A nanobody against a grass pentacotripeptide-repeat region

The target is the pentacotripeptide-repeat region of a PRORP domain-containing protein from the grasses (Poaceae), possibly just one domain of the full protein.

Target sequence: MENEYRILPTMEHYTCIVNMLSKAGMIDEAYGFVSKRKPLDSEPSVLRALLQACLVHRNARIGEIVAKRLIDLEPGNARNFVVLMEIYQNAGRLVEVEKEKKTMRDRGLSC

Starting nanobody: EVQLVESGGGVVQPGGSLRLSCVASRIDYILYYMAWYRQTPGNQRDWLATISSGGQTQYADSVKGRFTVSRDNAKNTVYLQMNSLRPEDTALYYCRDNRYRYWGQGTLVTVSS

Predicted structure:
Amino acid sequence: MENEYRILPTMEHYTCIVNMLSKAGMIDEAYGFVSKRKPLDSEPSVLRALLQACLVHRNARIGEIVAKRLIDLEPGNARNFVVLMEIYQNAGRLVEVEKEKKTMRDRGLSC
Amino acid sequence: EVQLVESGGGVVQPGGSLRLSCVASRIDYILYYMAWYRQTPGNQRDWLATISSGGQTQYADSVKGRFTVSRDNAKNTVYLQMNSLRPEDTALYYCRDNRYRYWGQGTLVTVSS
Repeated sequence: MENEYRILPTMEHYTCIVNMLSKAGMIDEAYGFVSKRKPLDSEPSVLRALLQACLVHRNARIGEIVAKRLIDLEPGNARNFVVLMEIYQNAGRLVEVEKEKKTMRDRGLSC
Repeated sequence: EVQLVESGGGVVQPGGSLRLSCVASRIDYILYYMAWYRQTPGNQRDWLATISSGGQTQYADSVKGRFTVSRDNAKNTVYLQMNSLRPEDTALYYCRDNRYRYWGQGTLVTVSS
């Protein structure tokens, strides 16, 4: 029935676990789960879900790490910069906000 | 360990074109989220273009309309077609696997009359 079955269900199971932990506000646990498992630590859908949870549950430390990982993975995706700048602004880290704005301008990115 | 290999660099006149290629050193390594960067002396590497495994592309504003990234999954190769080249495009060009953060060695492009 499934031709690529072993790869697809494994990623789906990992994503489900990350989503469950993230919805429960267990952000450190979700990040720990992701960071120990390649290539899960580089899967955009998983990282975006974790980042959204970081925003909802106000985990700036993990949110910064995940947003930077997404920017590295998807350099042309302006939304990742916007989220990172929001994290910095809420933390009063205005120098870092201006650095990210400069990078966006240099790349020609806009929301 | 995987090494990415760029080729196709050279010297061209302004307005000219080049096509760069990127392949993996191991036949069993599948290229995934791939990107092109360039670097001039004394500067950080600048992102130019990204192509996903499904062929979705993104471009830096500085190269939109002039550069096209593409892939041939049957040949496991990623390309950068560079048109309307300008002297400021002179740089060392790198491909990168952004998922696993592997870099190539770079291929030099010189645009001069």

The site combines helical target residues (Ser42, Pro44, Arg69, Asp72, Leu73, Arg107) with loop residues (Lys38, Pro39, Glu43, Pro75 to Asn77, Gly108). Numbering runs sequentially along each chain, without an antibody scheme. All structures and changes in binding here are computed, not measured.

At the start, the nanobody's CDR1 lays Tyr33 against target Pro44 and Leu73. In CDR3, Arg96 pairs with target Asp72, Asn98 hydrogen-bonds to that residue's backbone, and Arg99 reaches Pro39, Ser42 and Arg69. Framework Trp47 and Asp61, with Gln58 of CDR2, cover the target's Pro75, Gly76, Arg107 and Gly108.

The first mutant changes arginine 96 to histidine, and its predicted affinity is lower than the starting design's. The arginine forms a salt bridge with target Asp72, whereas the mutant finds no reliable pose. Histidine is shorter and mostly uncharged, so it probably cannot sustain that pairing. Arg96 stays.

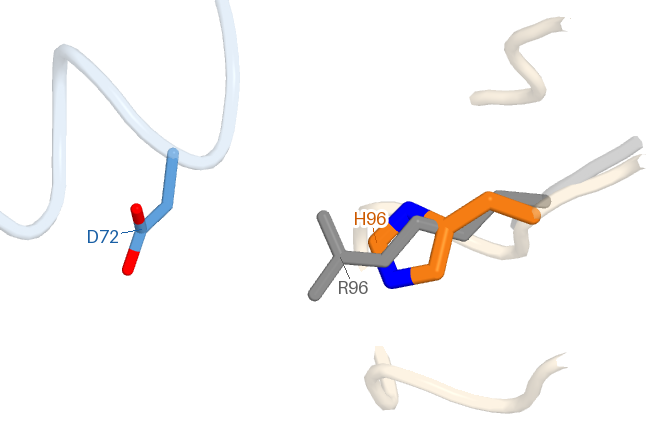
Arginine 96 to histidine beside target Asp72, with the old side chain gray, the new one orange and target residues blue. The close-ups each come from a single predicted structure, whose polar contacts are dashed; the text counts only contacts that most of the models share.

With tyrosine 32 to arginine in CDR1 and arginine 99 to serine in CDR3, the nanobody is predicted to bind better. Position 32 trades a glancing contact with target Glu43 for one with Pro39. Ser99 gives up the arginine's packing on Pro39 and Ser42 but keeps the backbone hydrogen bonds to Ser42 and Arg69, and the binder's Asn98 gains a bond to the backbone of target Leu73. Neither mutation can be credited alone, and both go forward in the best design so far.

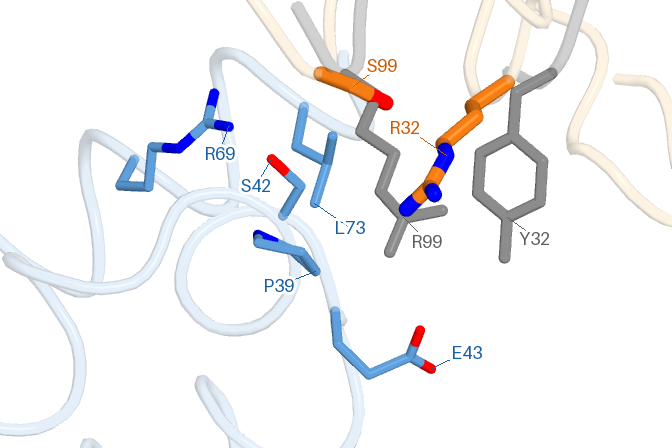
Tyrosine 32 to arginine and arginine 99 to serine, with target Pro39, Ser42, Glu43, Arg69 and Leu73.

Changing asparagine 98 to arginine and serine 99 to glycine sharply reduces predicted affinity. Asn98 had rested on target Leu73 and made hydrogen bonds with Arg69, Asp72 and Leu73; now no dependable pose emerges. A long, charged side chain may not fit where a compact amide meets the target backbone, though the glycine could contribute. Both are dropped.

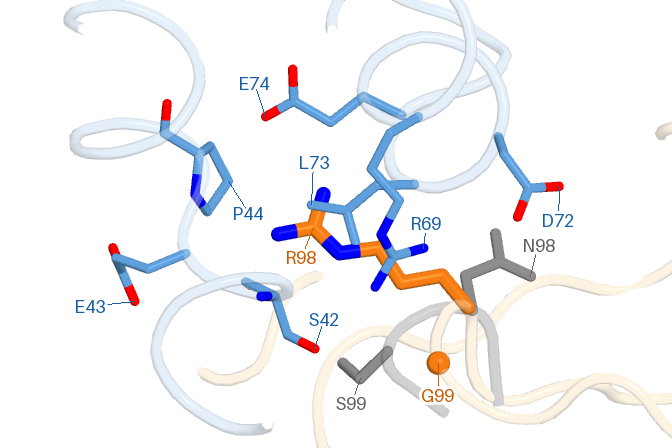
Asparagine 98 to arginine and serine 99 to glycine, laid onto the earlier pose near target Ser42, Arg69, Asp72 and Leu73.

For isoleucine 30 to proline, in CDR1, the prediction is that binding improves. Neither residue touches the target consistently, and the binder's Asn98 even loses its bond to the Leu73 backbone, so the contacts do not explain the gain. Proline may stiffen the loop in a useful shape. It is kept.

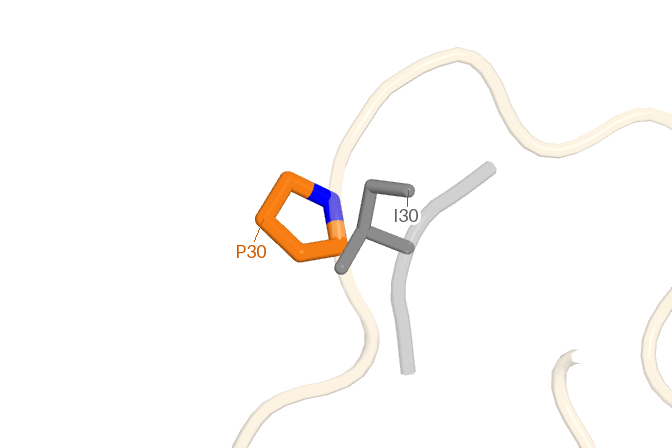
Isoleucine 30 to proline, with no target residue close enough to draw.

Serine 99 to glycine with tyrosine 100 to arginine, both in CDR3, seems to favor the modelled complex. Gly99 retains the backbone bond to target Arg69, while Arg100 abandons the tyrosine's contact with Lys38 and finds no steady partner. Elsewhere, the binder's Tyr29 settles against Pro39 and Asn98 regains its bond to Leu73. The benefit may therefore be indirect, and this pair joins the best design so far.

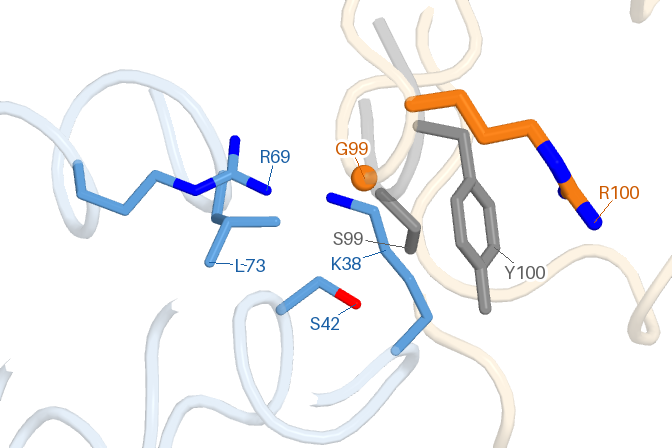
Serine 99 to glycine and tyrosine 100 to arginine, with target Lys38, Ser42, Arg69 and Leu73.

Set tyrosine 29 to glutamate and tyrosine 33 to serine against that design, and the predicted advantage lies heavily with the existing one. Of these CDR1 rings, Tyr29 covers target Lys38 and Pro39, and Tyr33 covers Pro44 and Leu73. Without them the complex cannot be placed with confidence, presumably because smaller polar groups replace that nonpolar packing poorly.

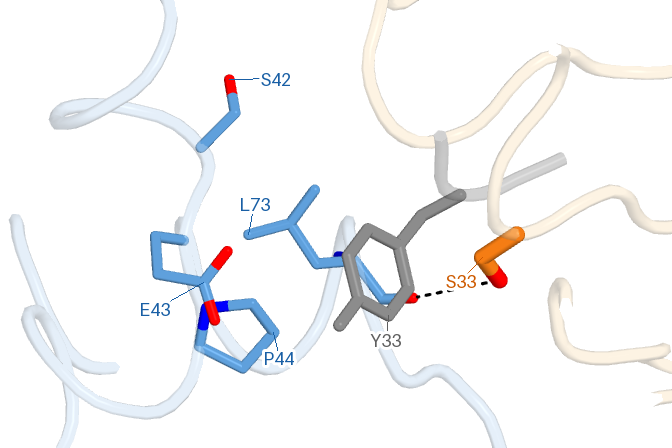
Tyrosine 33 to serine, with target Ser42, Glu43, Pro44 and Leu73.

The mutant carrying tyrosine 29 to serine and tyrosine 33 to arginine has much lower predicted affinity. The same ring contacts are given up, and again no convincing pose forms. Arginine's length evidently does not rescue this combination, and both tyrosines remain.

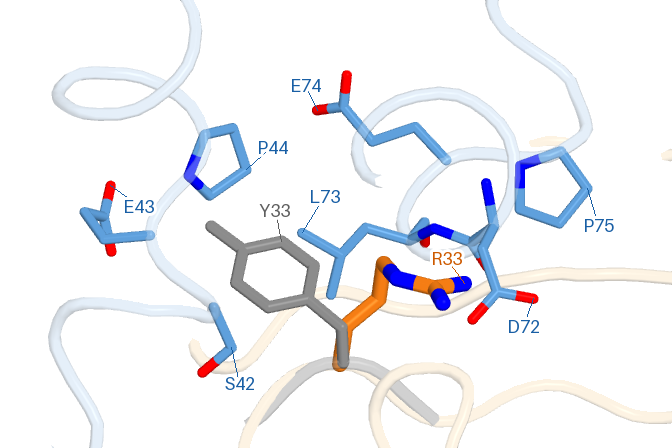
Tyrosine 33 to arginine, laid onto the earlier pose near target Glu43, Pro44, Asp72 and Leu73.

With tyrosine 33 to valine and glutamine 58 to serine, the nanobody probably binds far worse, by the prediction. Val33 still meets target Leu73 but not Pro44, and Ser58 only brushes Gly76, where the glutamine had packed. The binder's Tyr29 and Arg32 also leave Pro39, and Arg32 loses the salt bridge it makes with Glu43 in the best design so far. Both replacements may simply be too short.

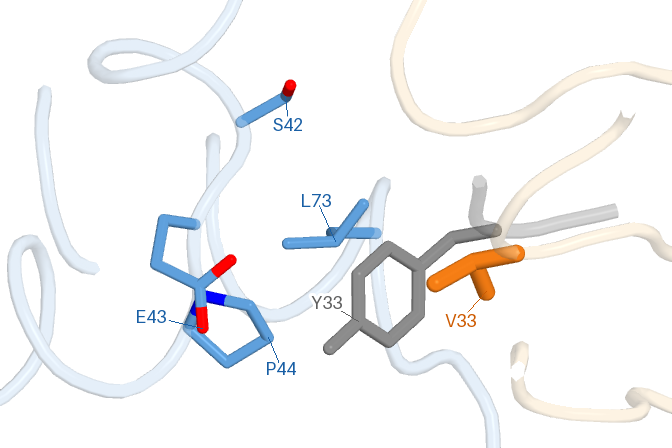
Tyrosine 33 to valine, with target Ser42, Glu43, Pro44 and Leu73.

Tyrosine 33 to arginine, on its own, greatly reduces computed affinity. Like valine, it keeps target Leu73 and loses Pro44, and the neighboring CDR1 contacts with Pro39 and Glu43 disappear. Here position 33 alone is responsible, which suggests that the ring helps seat the whole loop.

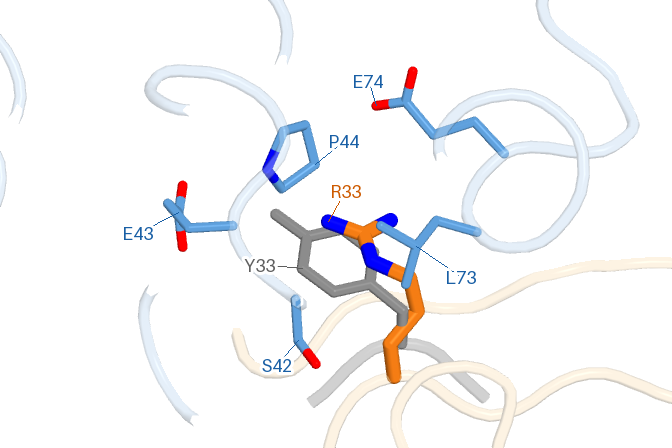
Tyrosine 33 to arginine, with target Glu43, Pro44, Leu73 and Glu74.

For arginine 32 to isoleucine together with arginine 96 to lysine, predicted binding deteriorates. Ile32 still lies against target Pro39 but cannot pair with Glu43. Lys96 preserves the salt bridge to Asp72, and the binder's Tyr33 picks up Glu74. The missing charge at 32 is the likelier cost, although the lysine is not tested separately. Both arginines stay.

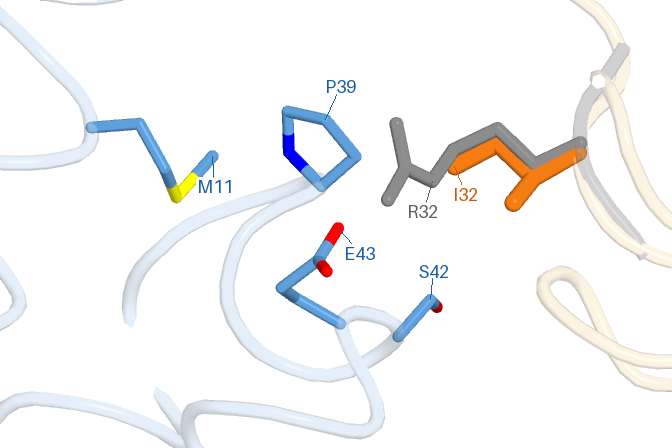
Arginine 32 to isoleucine, with target Met11, Pro39, Ser42 and Glu43.

Arginine 32 to tyrosine with glycine 99 to lysine appears to disfavor the modelled complex strongly. Tyr32 holds neither target Pro39 nor Glu43. Lys99 takes over the Glu43 salt bridge and engages Ser42, but the binder's residues 98, 99 and 101 lose contacts with Arg69, and Tyr29 leaves Pro39. Supplying the charge from CDR3 apparently does not make up for those losses.

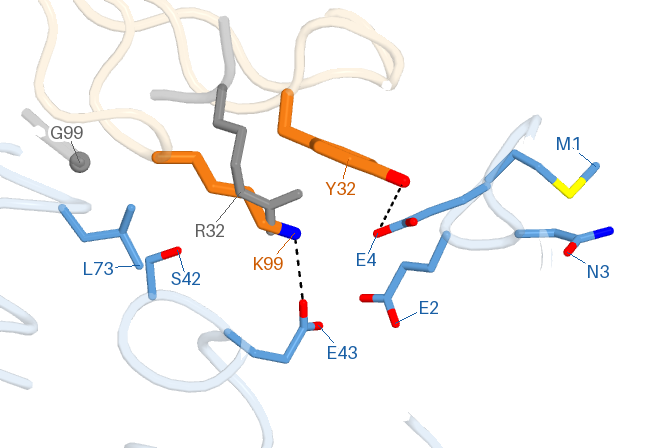
Arginine 32 to tyrosine and glycine 99 to lysine, with target Ser42, Glu43, Leu73 and Met1 to Glu4.

When arginine 32 to tyrosine is paired with glycine 99 to arginine, the predicted advantage goes to the best design so far. This restores the starting residues at both positions. Tyr32 again has no lasting contact, and Arg99 packs and hydrogen-bonds with target Ser42 in place of the glycine's bond to Arg69. That exchange seems insufficient, and the pair is set aside.

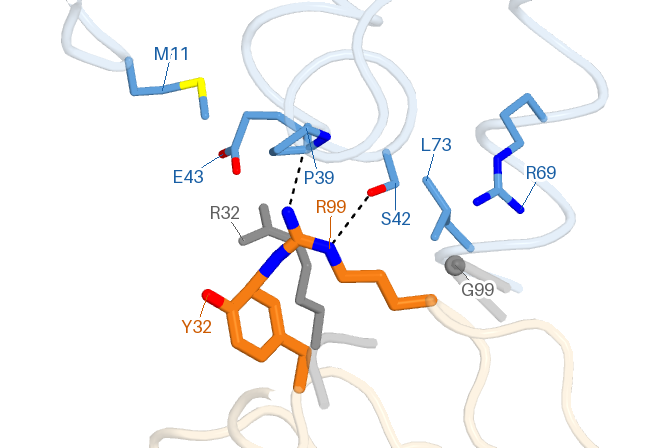
Arginine 32 to tyrosine and glycine 99 to arginine, with target Pro39, Ser42, Glu43 and Arg69.

The mutant with arginine 32 to leucine and arginine 96 to glutamate has far lower predicted affinity. It removes the positive partners of target Glu43 and Asp72, and no trustworthy pose remains. Glu96 would also bring a negative charge up to Asp72, which plausibly adds repulsion.

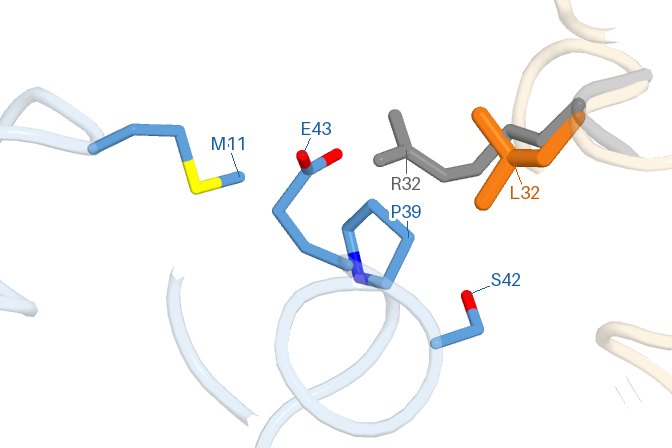
Arginine 32 to leucine, laid onto the earlier pose near target Met11, Pro39, Ser42 and Glu43.

With arginine 32 to tyrosine alone, the nanobody is expected to bind much worse. The packing on target Pro39 and the Glu43 salt bridge vanish, and the binder's Tyr29 also loses Pro39. A new backbone bond from Gly99 to target Ser42 does not compensate. This isolates the value of Arg32, probably as a chain that lies along the proline while its charged tip reaches the glutamate.

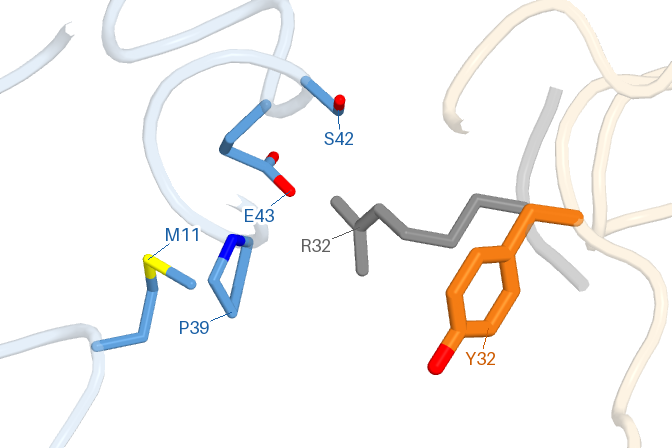
Arginine 32 to tyrosine, with target Met11, Pro39, Ser42 and Glu43.

Glycine 99 to arginine alone reduces predicted affinity severely. The glycine bonded to target Arg69 through its backbone; the mutant has no well-defined pose. Yet arginine does dock here alongside Tyr32, and that double mutant suffers less than either single one. Perhaps arginines at 32 and 99 crowd or repel each other near target Pro39 and Ser42. Gly99 stays.

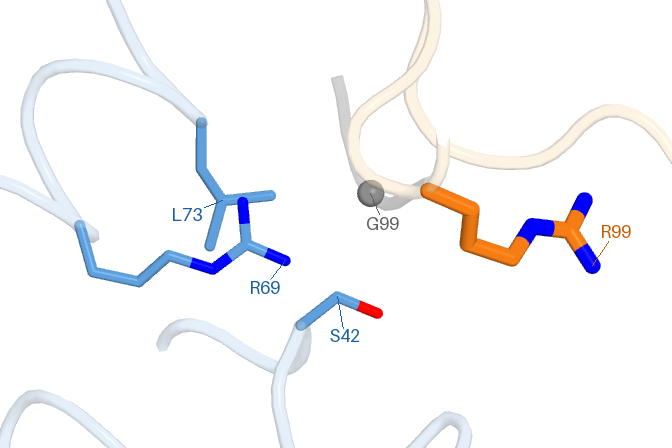
Glycine 99 to arginine, laid onto the earlier pose near target Ser42, Arg69 and Leu73.

For tyrosine 33 to arginine with asparagine 98 to glutamate, computed binding falls steeply. Both original residues bear on target Leu73, and with the ring and the amide's hydrogen bonds removed, the pose becomes uncertain. Glutamate is a poor partner for backbone carbonyls, but Arg33 is damaging by itself, so the share due to Glu98 is unknown.

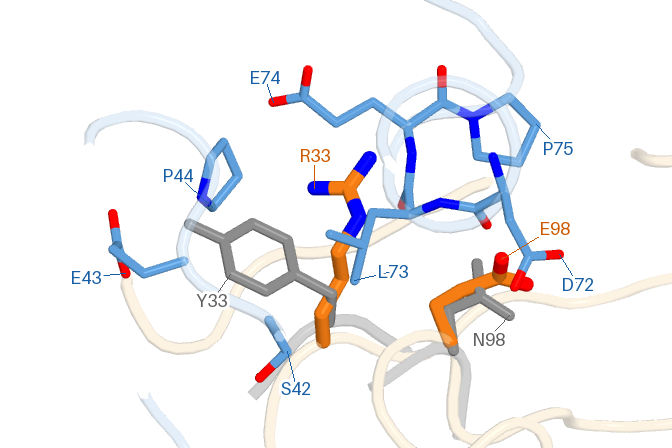
Tyrosine 33 to arginine and asparagine 98 to glutamate, laid onto the earlier pose near target Pro44, Asp72 and Leu73.

Tyrosine 33 to histidine seems to disfavor the predicted complex markedly. The smaller ring touches target Leu73 but misses Pro44, and the binder's Tyr29 and Arg32 again lose their hold around Pro39 and Glu43. Being aromatic is apparently not enough, and Tyr33 is retained.

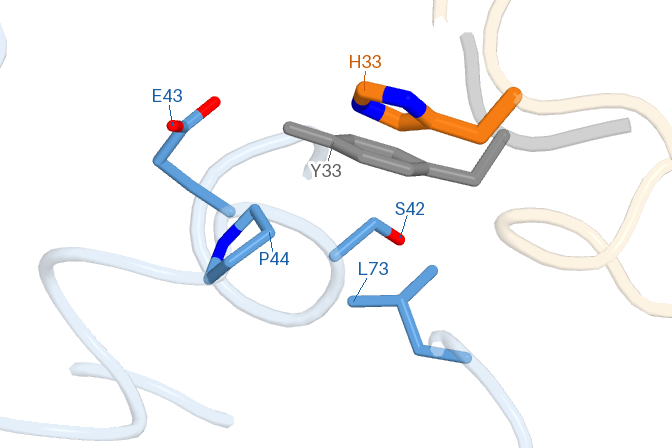
Tyrosine 33 to histidine, with target Ser42, Glu43, Pro44 and Leu73.

The best design overall carries isoleucine 30 to proline, tyrosine 32 to arginine, arginine 99 to glycine and tyrosine 100 to arginine. It is predicted to bind far better than the start, with a confidently modelled interface.

Final sequence: EVQLVESGGGVVQPGGSLRLSCVASRIDYPLRYMAWYRQTPGNQRDWLATISSGGQTQYADSVKGRFTVSRDNAKNTVYLQMNSLRPEDTALYYCRDNGRRYWGQGTLVTVSS

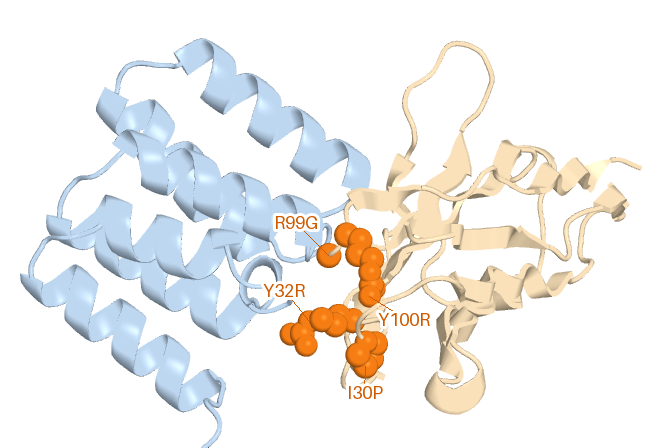
The final complex, with the target pale blue, the binder pale orange and side chains that differ from the start as orange spheres.

For this target, the predictions favor a broad ring at binder position 33 spanning Pro44 and Leu73, and positive side chains at 32 and 96 facing Glu43 and Asp72, with arginine the best tried. They favor a small residue at 99 when 32 is arginine, and proline at 30, although it makes no steady contact. Tyr29 over target Lys38 and Pro39, Asn98 along the target backbone and Gln58 against Gly76 look worth keeping, but were changed only in pairs. Arg100 likewise arrived in a pair, and the framework contacts of Trp47 and Asp61 are untested. The changes to avoid are a smaller or charged residue at 33, loss of the positive charge at 32 or 96, and a long basic side chain at 99 alongside Arg32.